Client: A glutamate on a loop of my target meets both the framework and CDR3 of my starting nanobody. The target is a cupin from an unclassified Chloroflexota bacterium.

Target sequence: MGSIVMRDFSRPDDVYEFVHGRSLVVRVSEAEEVWRSELEPGWNWDEDLEPYAEGATSCPMTHREYVVSGQIRYLTDEGTEVVGAPGDFLFISPGHRAWVVGDETCVLIDW

Starting nanobody: EVQLVESGGGLVQAGGSLRLSCVASGISFGLFAMAWYRQPPGNERDWVATILLKYPFYADSVKGRFTVSRDNAKNTLYLQMNSLEPEDTATYYCWDSMNKIWGQGTLVTVSS

Modelled complex:
């Protein structure tokens, strides 16, 4: 038997605010959550996240990410670089840094 | 006023497990960068683990053995410590990077 869980980012379970944006979280189960990140121009790993990441220099997480608007640039520790644009789906392995490019707010969905 | 209170420390045999908790009061729920540090007897305070948003980060010495997590509904930060060794003996401190606040610490003693 199937079930449907419908969530709305206007009523998030968690909100995380950082210097150049915020992330909204909705949970669909104990193991499943979806993130909507709204990243302002100027957002970058070095300024928005790294100062709070005590002893870490790059993101250790796998991302499954869809770009809704704006653009985001990723650089892996191994030197691979891509720019995600609206409509792109990104699967990003651990060991990367990112920054918003252009003058538009970058909106991402991650799961 | 923001306060952090750690608990869950104690005496445990090598190879054992403990779960530490850090309960926060007065903390803003909108931005969290929380960490665990430890201070071995007679030594400097060392970074152990950080959770930034959903992203956990670990010192090399604890990777694969320790897990940091949090429950925002309870304003609680956790450190699950497995496969403990005598070298893990220390007072463990919770740190709020945003508010620059330390907890009082909880002692973990790992006997061989």
């Amino acid at each position: 038997m199937g079930s449907i869980v419908m969530r709305d980012f206007s009523r998030p379970d968690d909100v995380y605010e950082f210097v150049h944006g915020r992330s909204l979280v909705v949970r669909v189960s104990e193991a499943e959550e979806v993130w909507r990140s709204e990243l302002e121009p100027g957002w970058n790993w070095d300024e928005d996240l790294e100062p709070y990441a005590e002893g870490a220099t790059s993101c250790p997480m796998t991302h499954r990410e869809y770009v809704v608007s704006g653009q985001i640039r990723y650089l892996t520790d191994e030197g691979t670089e891509v720019v995600g644009a609206p409509g792109d789906f990104l699967f990003i392995s651990p060991g990367h840094r990112a920054w918003v490019v252009g003058d538009e707010t970058c909106v991402l969905i991650d799961w | 006023e923001v306060q952090l209170v750690e608990s869950g420390g104690g005496l445990v045999q090598a190879g054992g497990s403990l779960r530490l908790s850090c309960v926060a009061s007065g903390i803003s729920f909108g931005l969290f960068a929380m960490a665990w540090y430890r201070q071995p007897p007679g030594n400097e305070r060392d970074w152990v683990a950080t959770i930034l948003l959903k992203y956990p980060f670990y010192a090399d010495s604890v990777k694969g053995r320790f897990t940091v997590s949090r429950d925002n509904a309870k304003n609680t930060l956790y450190l699950q410590m497995n496969s403990l060794e005598p070298e893990d003996t220390a007072t463990y401190y919770c740190w709020d990077s945003m508010n620059k606040i330390w907890g009082q610490g909880t002692l973990v003693t790992v006997s061989s």

What surrounds that glutamate?

Consultant: It is the target's Glu54. The site also takes in helical Trp45, Leu49 and Tyr52, loop residues Ala53, Pro60 and Met61, and strand residues Asp14 to Phe18 and Trp35. Mutations are always in the nanobody, and numbering is sequential along each chain, not an antibody scheme. The structures and effects I describe are computed by a model, so they are plausible but unverified.

Client: What would you expect M98Q to do to binding, if anything?

Consultant: Probably weaken it greatly. Met98 in CDR3 rests against the target's Tyr52, and with glutamine the model finds no convincing pose. A polar amide may be a poor substitute for a greasy thioether beside that ring. The starting design remains the running best.

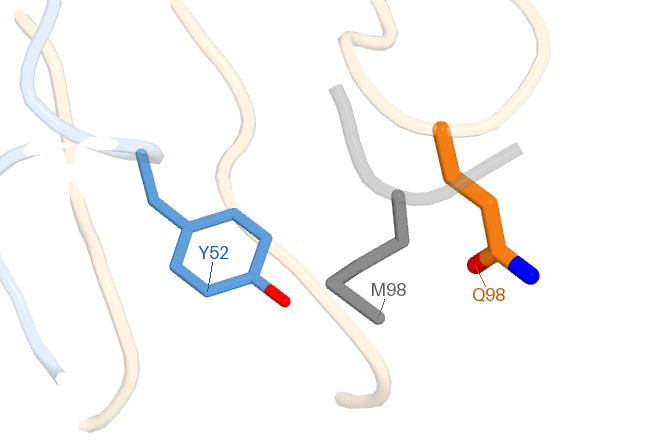
M98Q beside the target's Tyr52, with the old side chain gray, the new one orange and target residues blue. Throughout, dashed lines are the polar contacts of just the one model drawn; only those that persist from model to model count as bonds in the text.

Client: Is the G30A+S97K mutant predicted to bind more strongly?

Consultant: Yes, it appears to, and it becomes the running best. In CDR3, Ser97 hydrogen-bonds to the target's Glu54, whereas lysine forms a salt bridge with it and lies against the target's Tyr52. In CDR1, the backbone hydrogen bond from position 30 moves from the target's Glu17 to Val15, and alanine touches Tyr16. The binder's Thr50 also replaces its Tyr37 as a hydrogen-bond partner of Glu54. This mutant alone cannot apportion the credit.

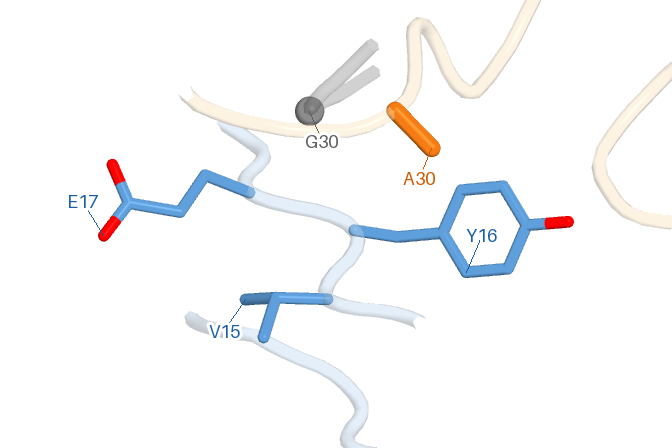
G30A with the target's Val15, Tyr16 and Glu17.

Client: Would swapping the running best for the F57M mutant improve our predicted hit?

Consultant: No, it is a predicted setback. Phe57 in CDR2 packs against the target's Ala53 and Glu54, and so does methionine, so the contacts don't explain the loss. Perhaps a flat, rigid ring covers this loop better than a flexible chain.

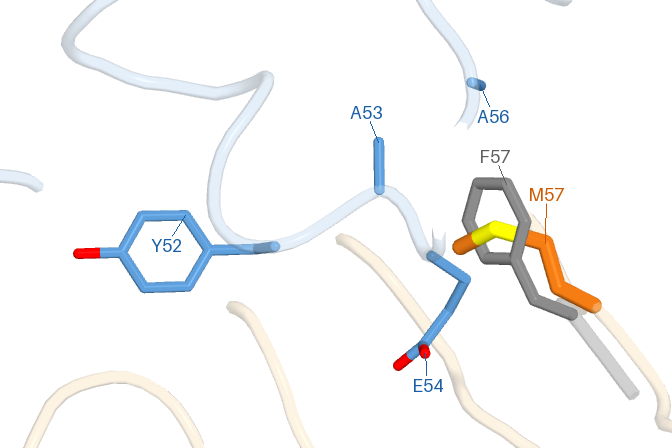
F57M with the target's Tyr52, Ala53, Glu54 and Ala56.

Client: Is modelled binding worse or better with T50H?

Consultant: Far worse. Thr50 in CDR2 sits against the target's Glu54 and hydrogen-bonds to it, while the histidine mutant has no reliable placement. Histidine can form hydrogen bonds too, so the ring's bulk or shape may be the trouble.

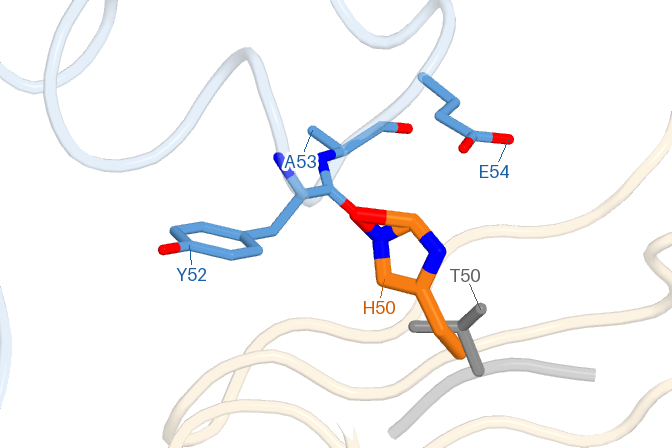
T50H with the target's Tyr52, Ala53 and Glu54.

Client: Is the A30G mutant predicted to be better, worse or the same as the running best?

Consultant: About the same, so Ala30 stays. Glycine keeps the backbone hydrogen bond to the target's Val15 but no longer touches Tyr16. The binder's Asn72 now leans on that tyrosine, and its Arg70 loses a hydrogen bond to it. Since this reversal leaves S97K on its own, the lysine probably accounts for the earlier gain.

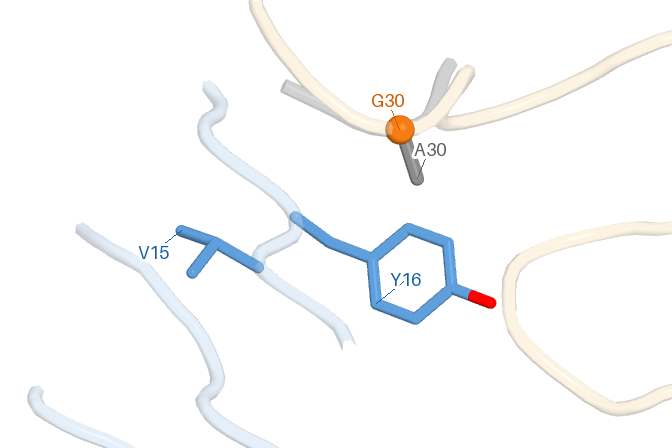
A30G with the target's Val15 and Tyr16.

Client: Would F57D+K97D be expected to bind less well than the running best?

Consultant: Yes, much weaker binding is predicted, with no trustworthy pose. The binder gives up Phe57's packing on the target's Ala53 and Glu54, along with Lys97's salt bridge to Glu54 and contact with Tyr52. Both new carboxylates would lie near that glutamate, so repulsion is plausible, though neither mutation can be singled out.

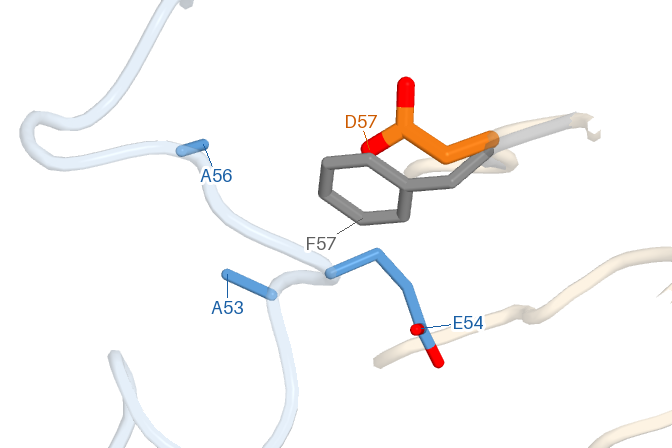
F57D, with the mutant laid onto the earlier design's pose, beside the target's Ala53, Glu54 and Ala56.

Client: What effect on binding would you expect from F29N?

Consultant: Stronger binding is predicted, and this is the new running best. Phe29 in CDR1 touches the target's Val15 and Glu17, while asparagine touches only Val15. No new contact explains the gain. A small polar residue may simply suit the edge of the interface better than a large hydrophobic ring beside a carboxylate.

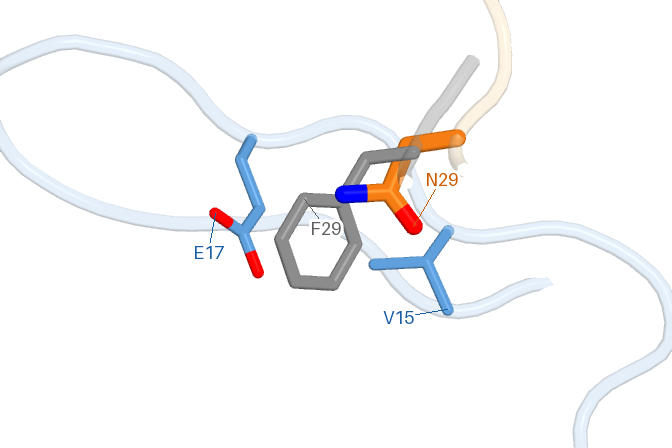
F29N with the target's Val15 and Glu17.

Client: Does the model have the T50D mutant binding more strongly?

Consultant: No, it is predicted to bind far more weakly. The binder's Thr50 hydroxyl bonds to the target's Glu54, and with aspartate no credible complex emerges. Aspartate is close to threonine in size, so I suspect the cost of setting one negative charge against another.

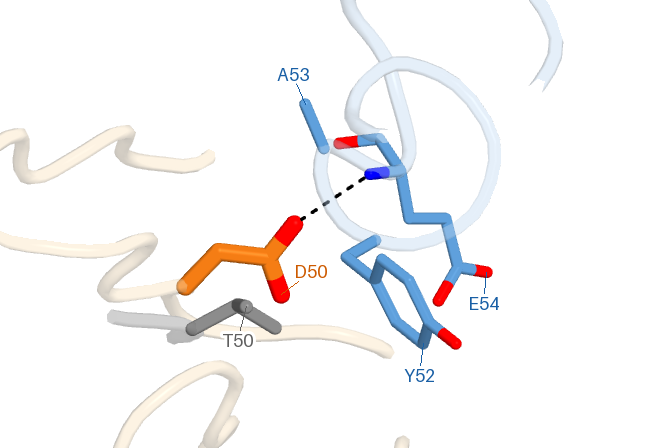
T50D with the target's Tyr52, Ala53 and Glu54.

Client: Would moving to L31W be a predicted improvement?

Consultant: No, the model makes it a setback. Leu31 in CDR1 only grazes the target's Tyr16, and tryptophan does no more. The contacts leave the loss unexplained, but the extra bulk finds nothing new to hold.

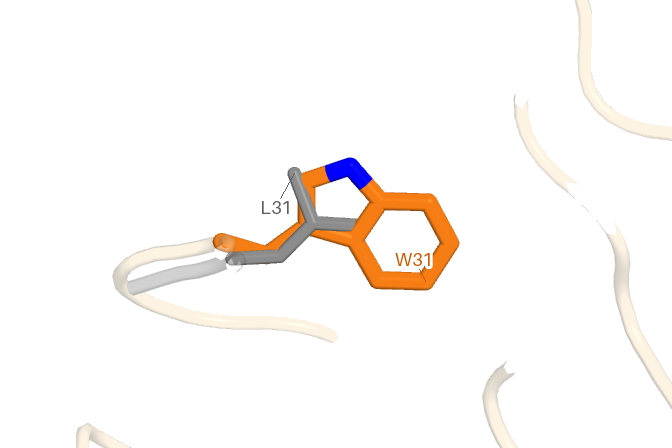
L31W, with no target residue close enough to be drawn.

Client: Does A30W+F57L make predicted binding worse or better?

Consultant: Much worse. The binder's Trp30 spreads over the target's Asp14, Val15 and Tyr16 but loses alanine's backbone hydrogen bond to Val15. Its Leu57 reaches only the target's Ala53, where phenylalanine also covers Glu54 and Pro60. Elsewhere, the binder's Phe32 trades the target's Leu49 for Tyr16, and its Met98 leaves the target's Phe18. Either mutation could be responsible.

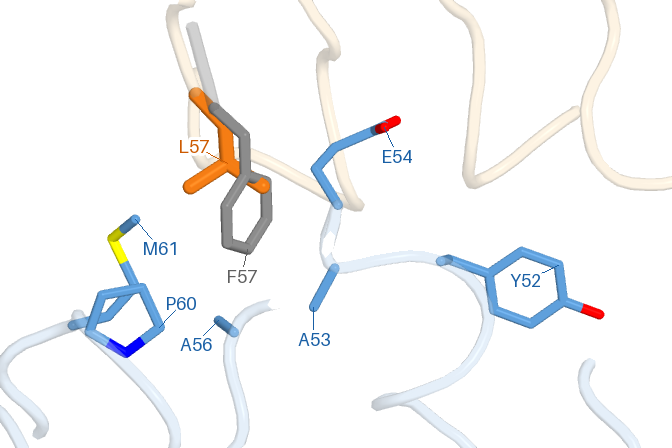
F57L with the target's Tyr52, Ala53, Glu54, Ala56, Pro60 and Met61.

Client: How does Y55W compare with the running best in the predictions: better, worse or the same?

Consultant: Essentially the same, so it is not carried forward. Tyr55 in CDR2 lies against the target's Met61 and His63. Tryptophan keeps Met61 and exchanges His63 for Leu49 and Cys59. This largely hydrophobic patch seems to accept either ring.

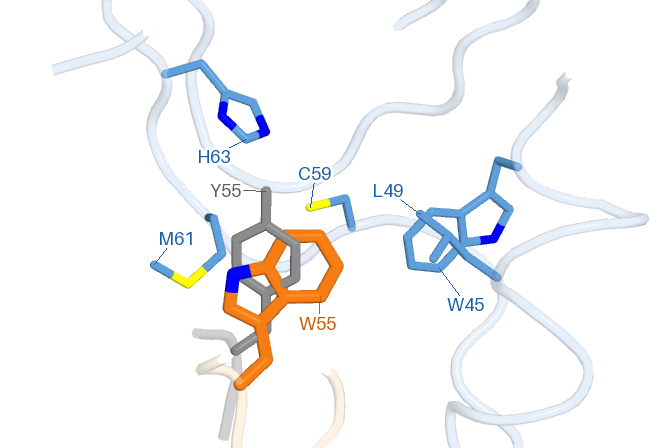
Y55W with the target's Trp45, Leu49, Cys59, Met61 and His63.

Client: Is weaker binding expected from L52F?

Consultant: Yes, far weaker binding is predicted. The binder's Leu52, in CDR2, nestles against the target's Leu49, Tyr52 and Ala53, and phenylalanine loses Ala53. The binder's Asn29, Phe32 and Met98 also slip off the target's Val15, Leu49 and Phe18, respectively. This particular ring seems to fit badly enough to unsettle other parts of the interface.

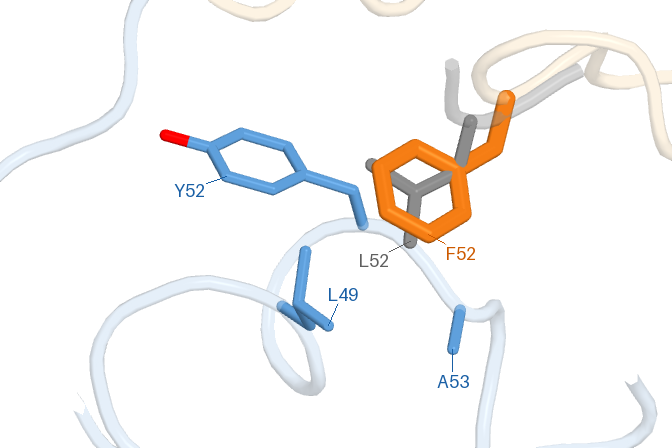
L52F with the target's Leu49, Tyr52 and Ala53.

Client: What do you expect L53Y to do to binding strength?

Consultant: Probably weaken it. The binder's Leu53, also in CDR2, touches the target's Tyr16 and Trp35. Tyrosine keeps both and adds Phe18 and Leu49, while the binder's Met98 loses its contact with Phe18. The ring may be crowding this aromatic patch, since touching more residues need not mean fitting better.

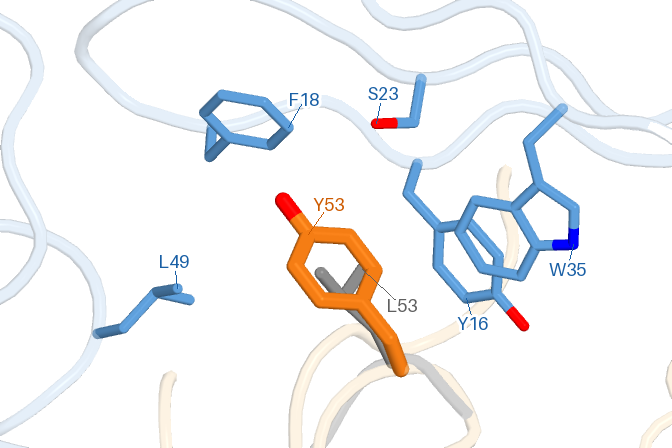
L53Y with the target's Tyr16, Phe18, Ser23, Trp35 and Leu49.

Client: Is tighter binding predicted for L31D+L52M?

Consultant: No, in the model it appears to bind more weakly. The binder's Asp31, like leucine, hardly reaches the target's Tyr16. Its Met52 keeps the target's Tyr52 and Ala53 but leaves Leu49 for Pro60 and Met61. Despite some new contacts elsewhere, the binder loses hydrogen bonds from Ala30 to the target's Val15 and from Asn72 to the target's Asp14. A looser hold on that strand may matter, but I cannot assign it to either mutation.

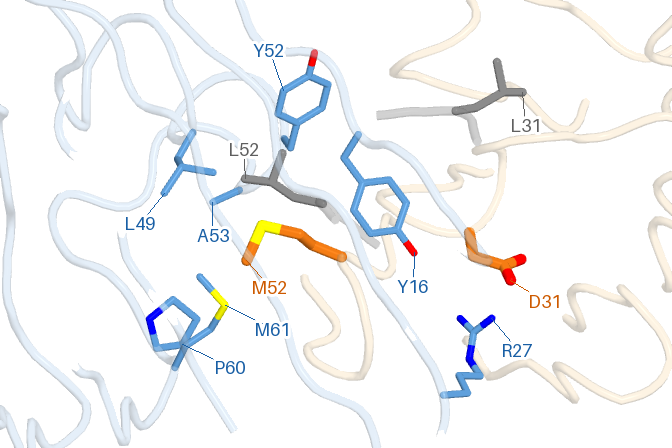
L52M and L31D with the target's Tyr16, Arg27, Leu49, Tyr52, Ala53, Pro60 and Met61.

Client: Would replacing the running best with L52W+K54N improve the modelled hit?

Consultant: No, it is a lateral change in the model, and the running best stands. The binder's Trp52 keeps leucine's partners and adds the target's Trp45 and Met61. Its Lys54 rests on the target's Trp35, whereas asparagine makes no lasting contact. The pose shifts, and the binder's Asn29 takes over from Ala30 in bonding to the target's Val15 backbone. Size alone therefore seems not to explain L52F, although the shift or K54N may be what makes room here.

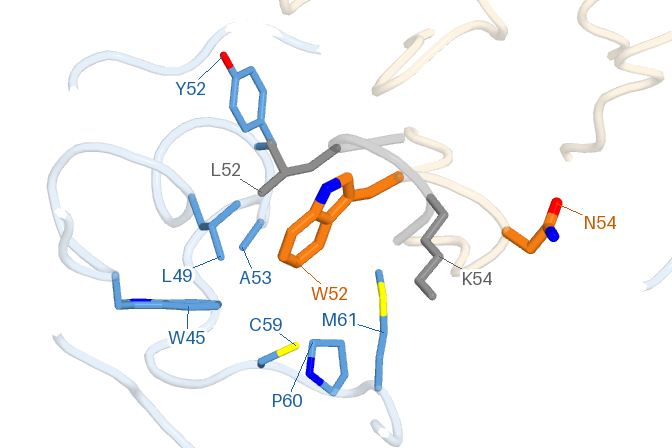
L52W and K54N with the target's Trp45, Leu49, Tyr52, Ala53, Cys59, Pro60 and Met61.

Client: Is computed binding worse or better with Y55H+F57H?

Consultant: Worse by a wide margin, and the model cannot settle on a pose. The binder's Tyr55 covers the target's Met61 and His63, and its Phe57 covers Ala53, Glu54 and Pro60. Smaller, more polar rings probably serve this surface poorly, though their separate effects are unknown.

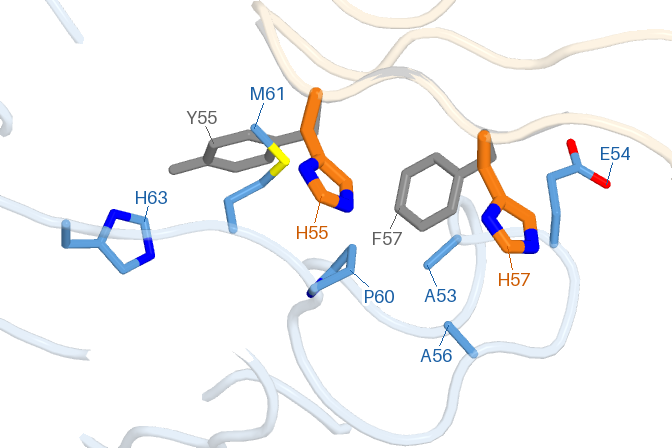
F57H and Y55H, with the mutant laid onto the earlier design's pose, beside the target's Ala53, Glu54, Ala56, Pro60, Met61 and His63.

Client: Is T50I expected to bind better than, worse than or the same as the running best?

Consultant: Much the same, so the binder keeps Thr50. Isoleucine cannot make threonine's hydrogen bond and only brushes the target's Tyr52 and Glu54. However, the binder's Tyr37 resumes bonding to Glu54, and its Lys97 bonds to the target's Pro51 backbone. Threonine's bond thus looks replaceable, and what the tolerated residues share is an uncharged, beta-branched shape.

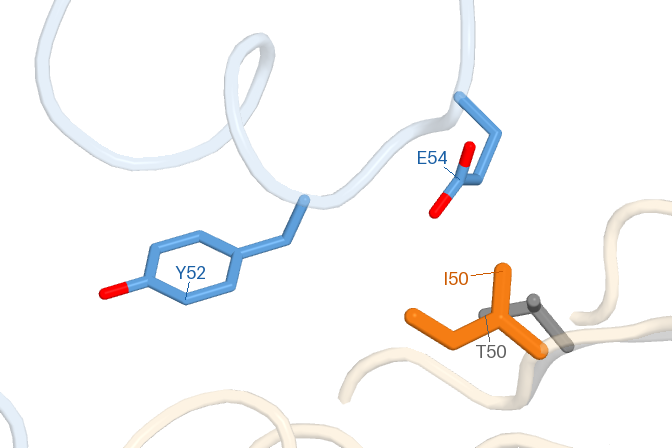
T50I with the target's Tyr52 and Glu54.

Client: Would Y55M be expected to bind less well than the running best?

Consultant: No, better binding is predicted, and it becomes the running best. The binder's Met55 keeps tyrosine's contact with the target's Met61, leaves His63 and reaches Trp45 and Pro60. A flexible hydrophobic chain may settle into this patch more snugly than either tyrosine or tryptophan.

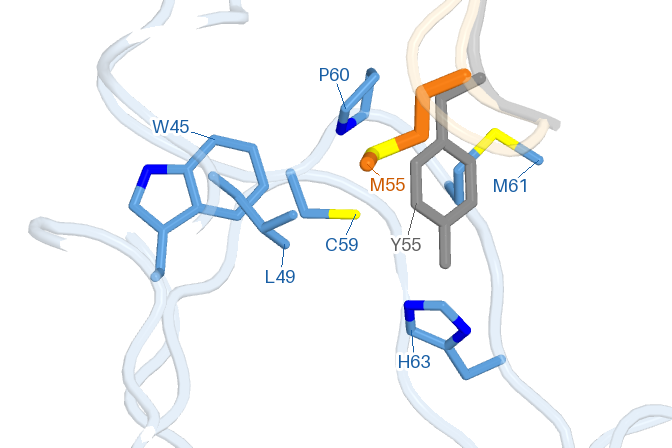
Y55M with the target's Trp45, Leu49, Cys59, Pro60, Met61 and His63.

Client: Which design is best overall?

Consultant: The one carrying F29N+G30A+Y55M+S97K. It is predicted to bind far better than the start, with a confidently modelled interface.

Its sequence is: EVQLVESGGGLVQAGGSLRLSCVASGISNALFAMAWYRQPPGNERDWVATILLKMPFYADSVKGRFTVSRDNAKNTLYLQMNSLEPEDTATYYCWDKMNKIWGQGTLVTVSS

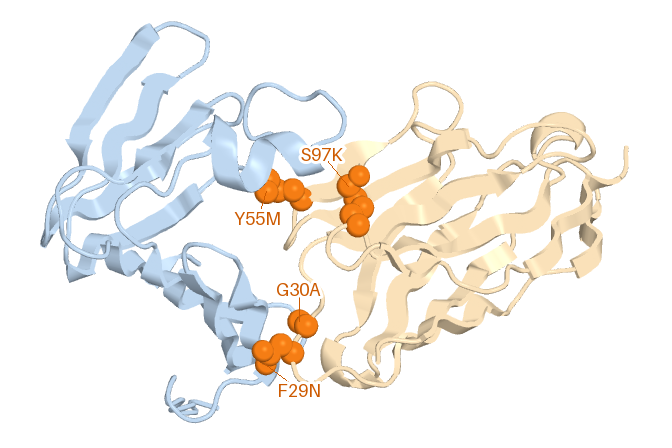
The whole final complex, with the target pale blue, the binder pale orange and the side chains that differ from the start as orange spheres.

Client: So what does this target want from a binder?

Consultant: Around the target's Glu54 and Tyr52, the predictions favor lysine at binder position 97, methionine at 98, and threonine or isoleucine at 50. For the hydrophobic surface running from the target's Trp45 to Met61, they favor leucine at binder position 52, flexible methionine at 55 and phenylalanine at 57. Along the target's strands, they favor asparagine over phenylalanine at binder position 29, a small residue at 30 bonding backbone to backbone with Val15, and leucine at 53 against Tyr16 and Trp35.

They argue against negative charge near the target's Glu54, and against histidine at binder position 50, glutamine at 98 or giving up phenylalanine at 57. They also discourage adding rings merely to gain contact: tryptophan at 31, phenylalanine at 52 and tyrosine at 53 each lower predicted binding.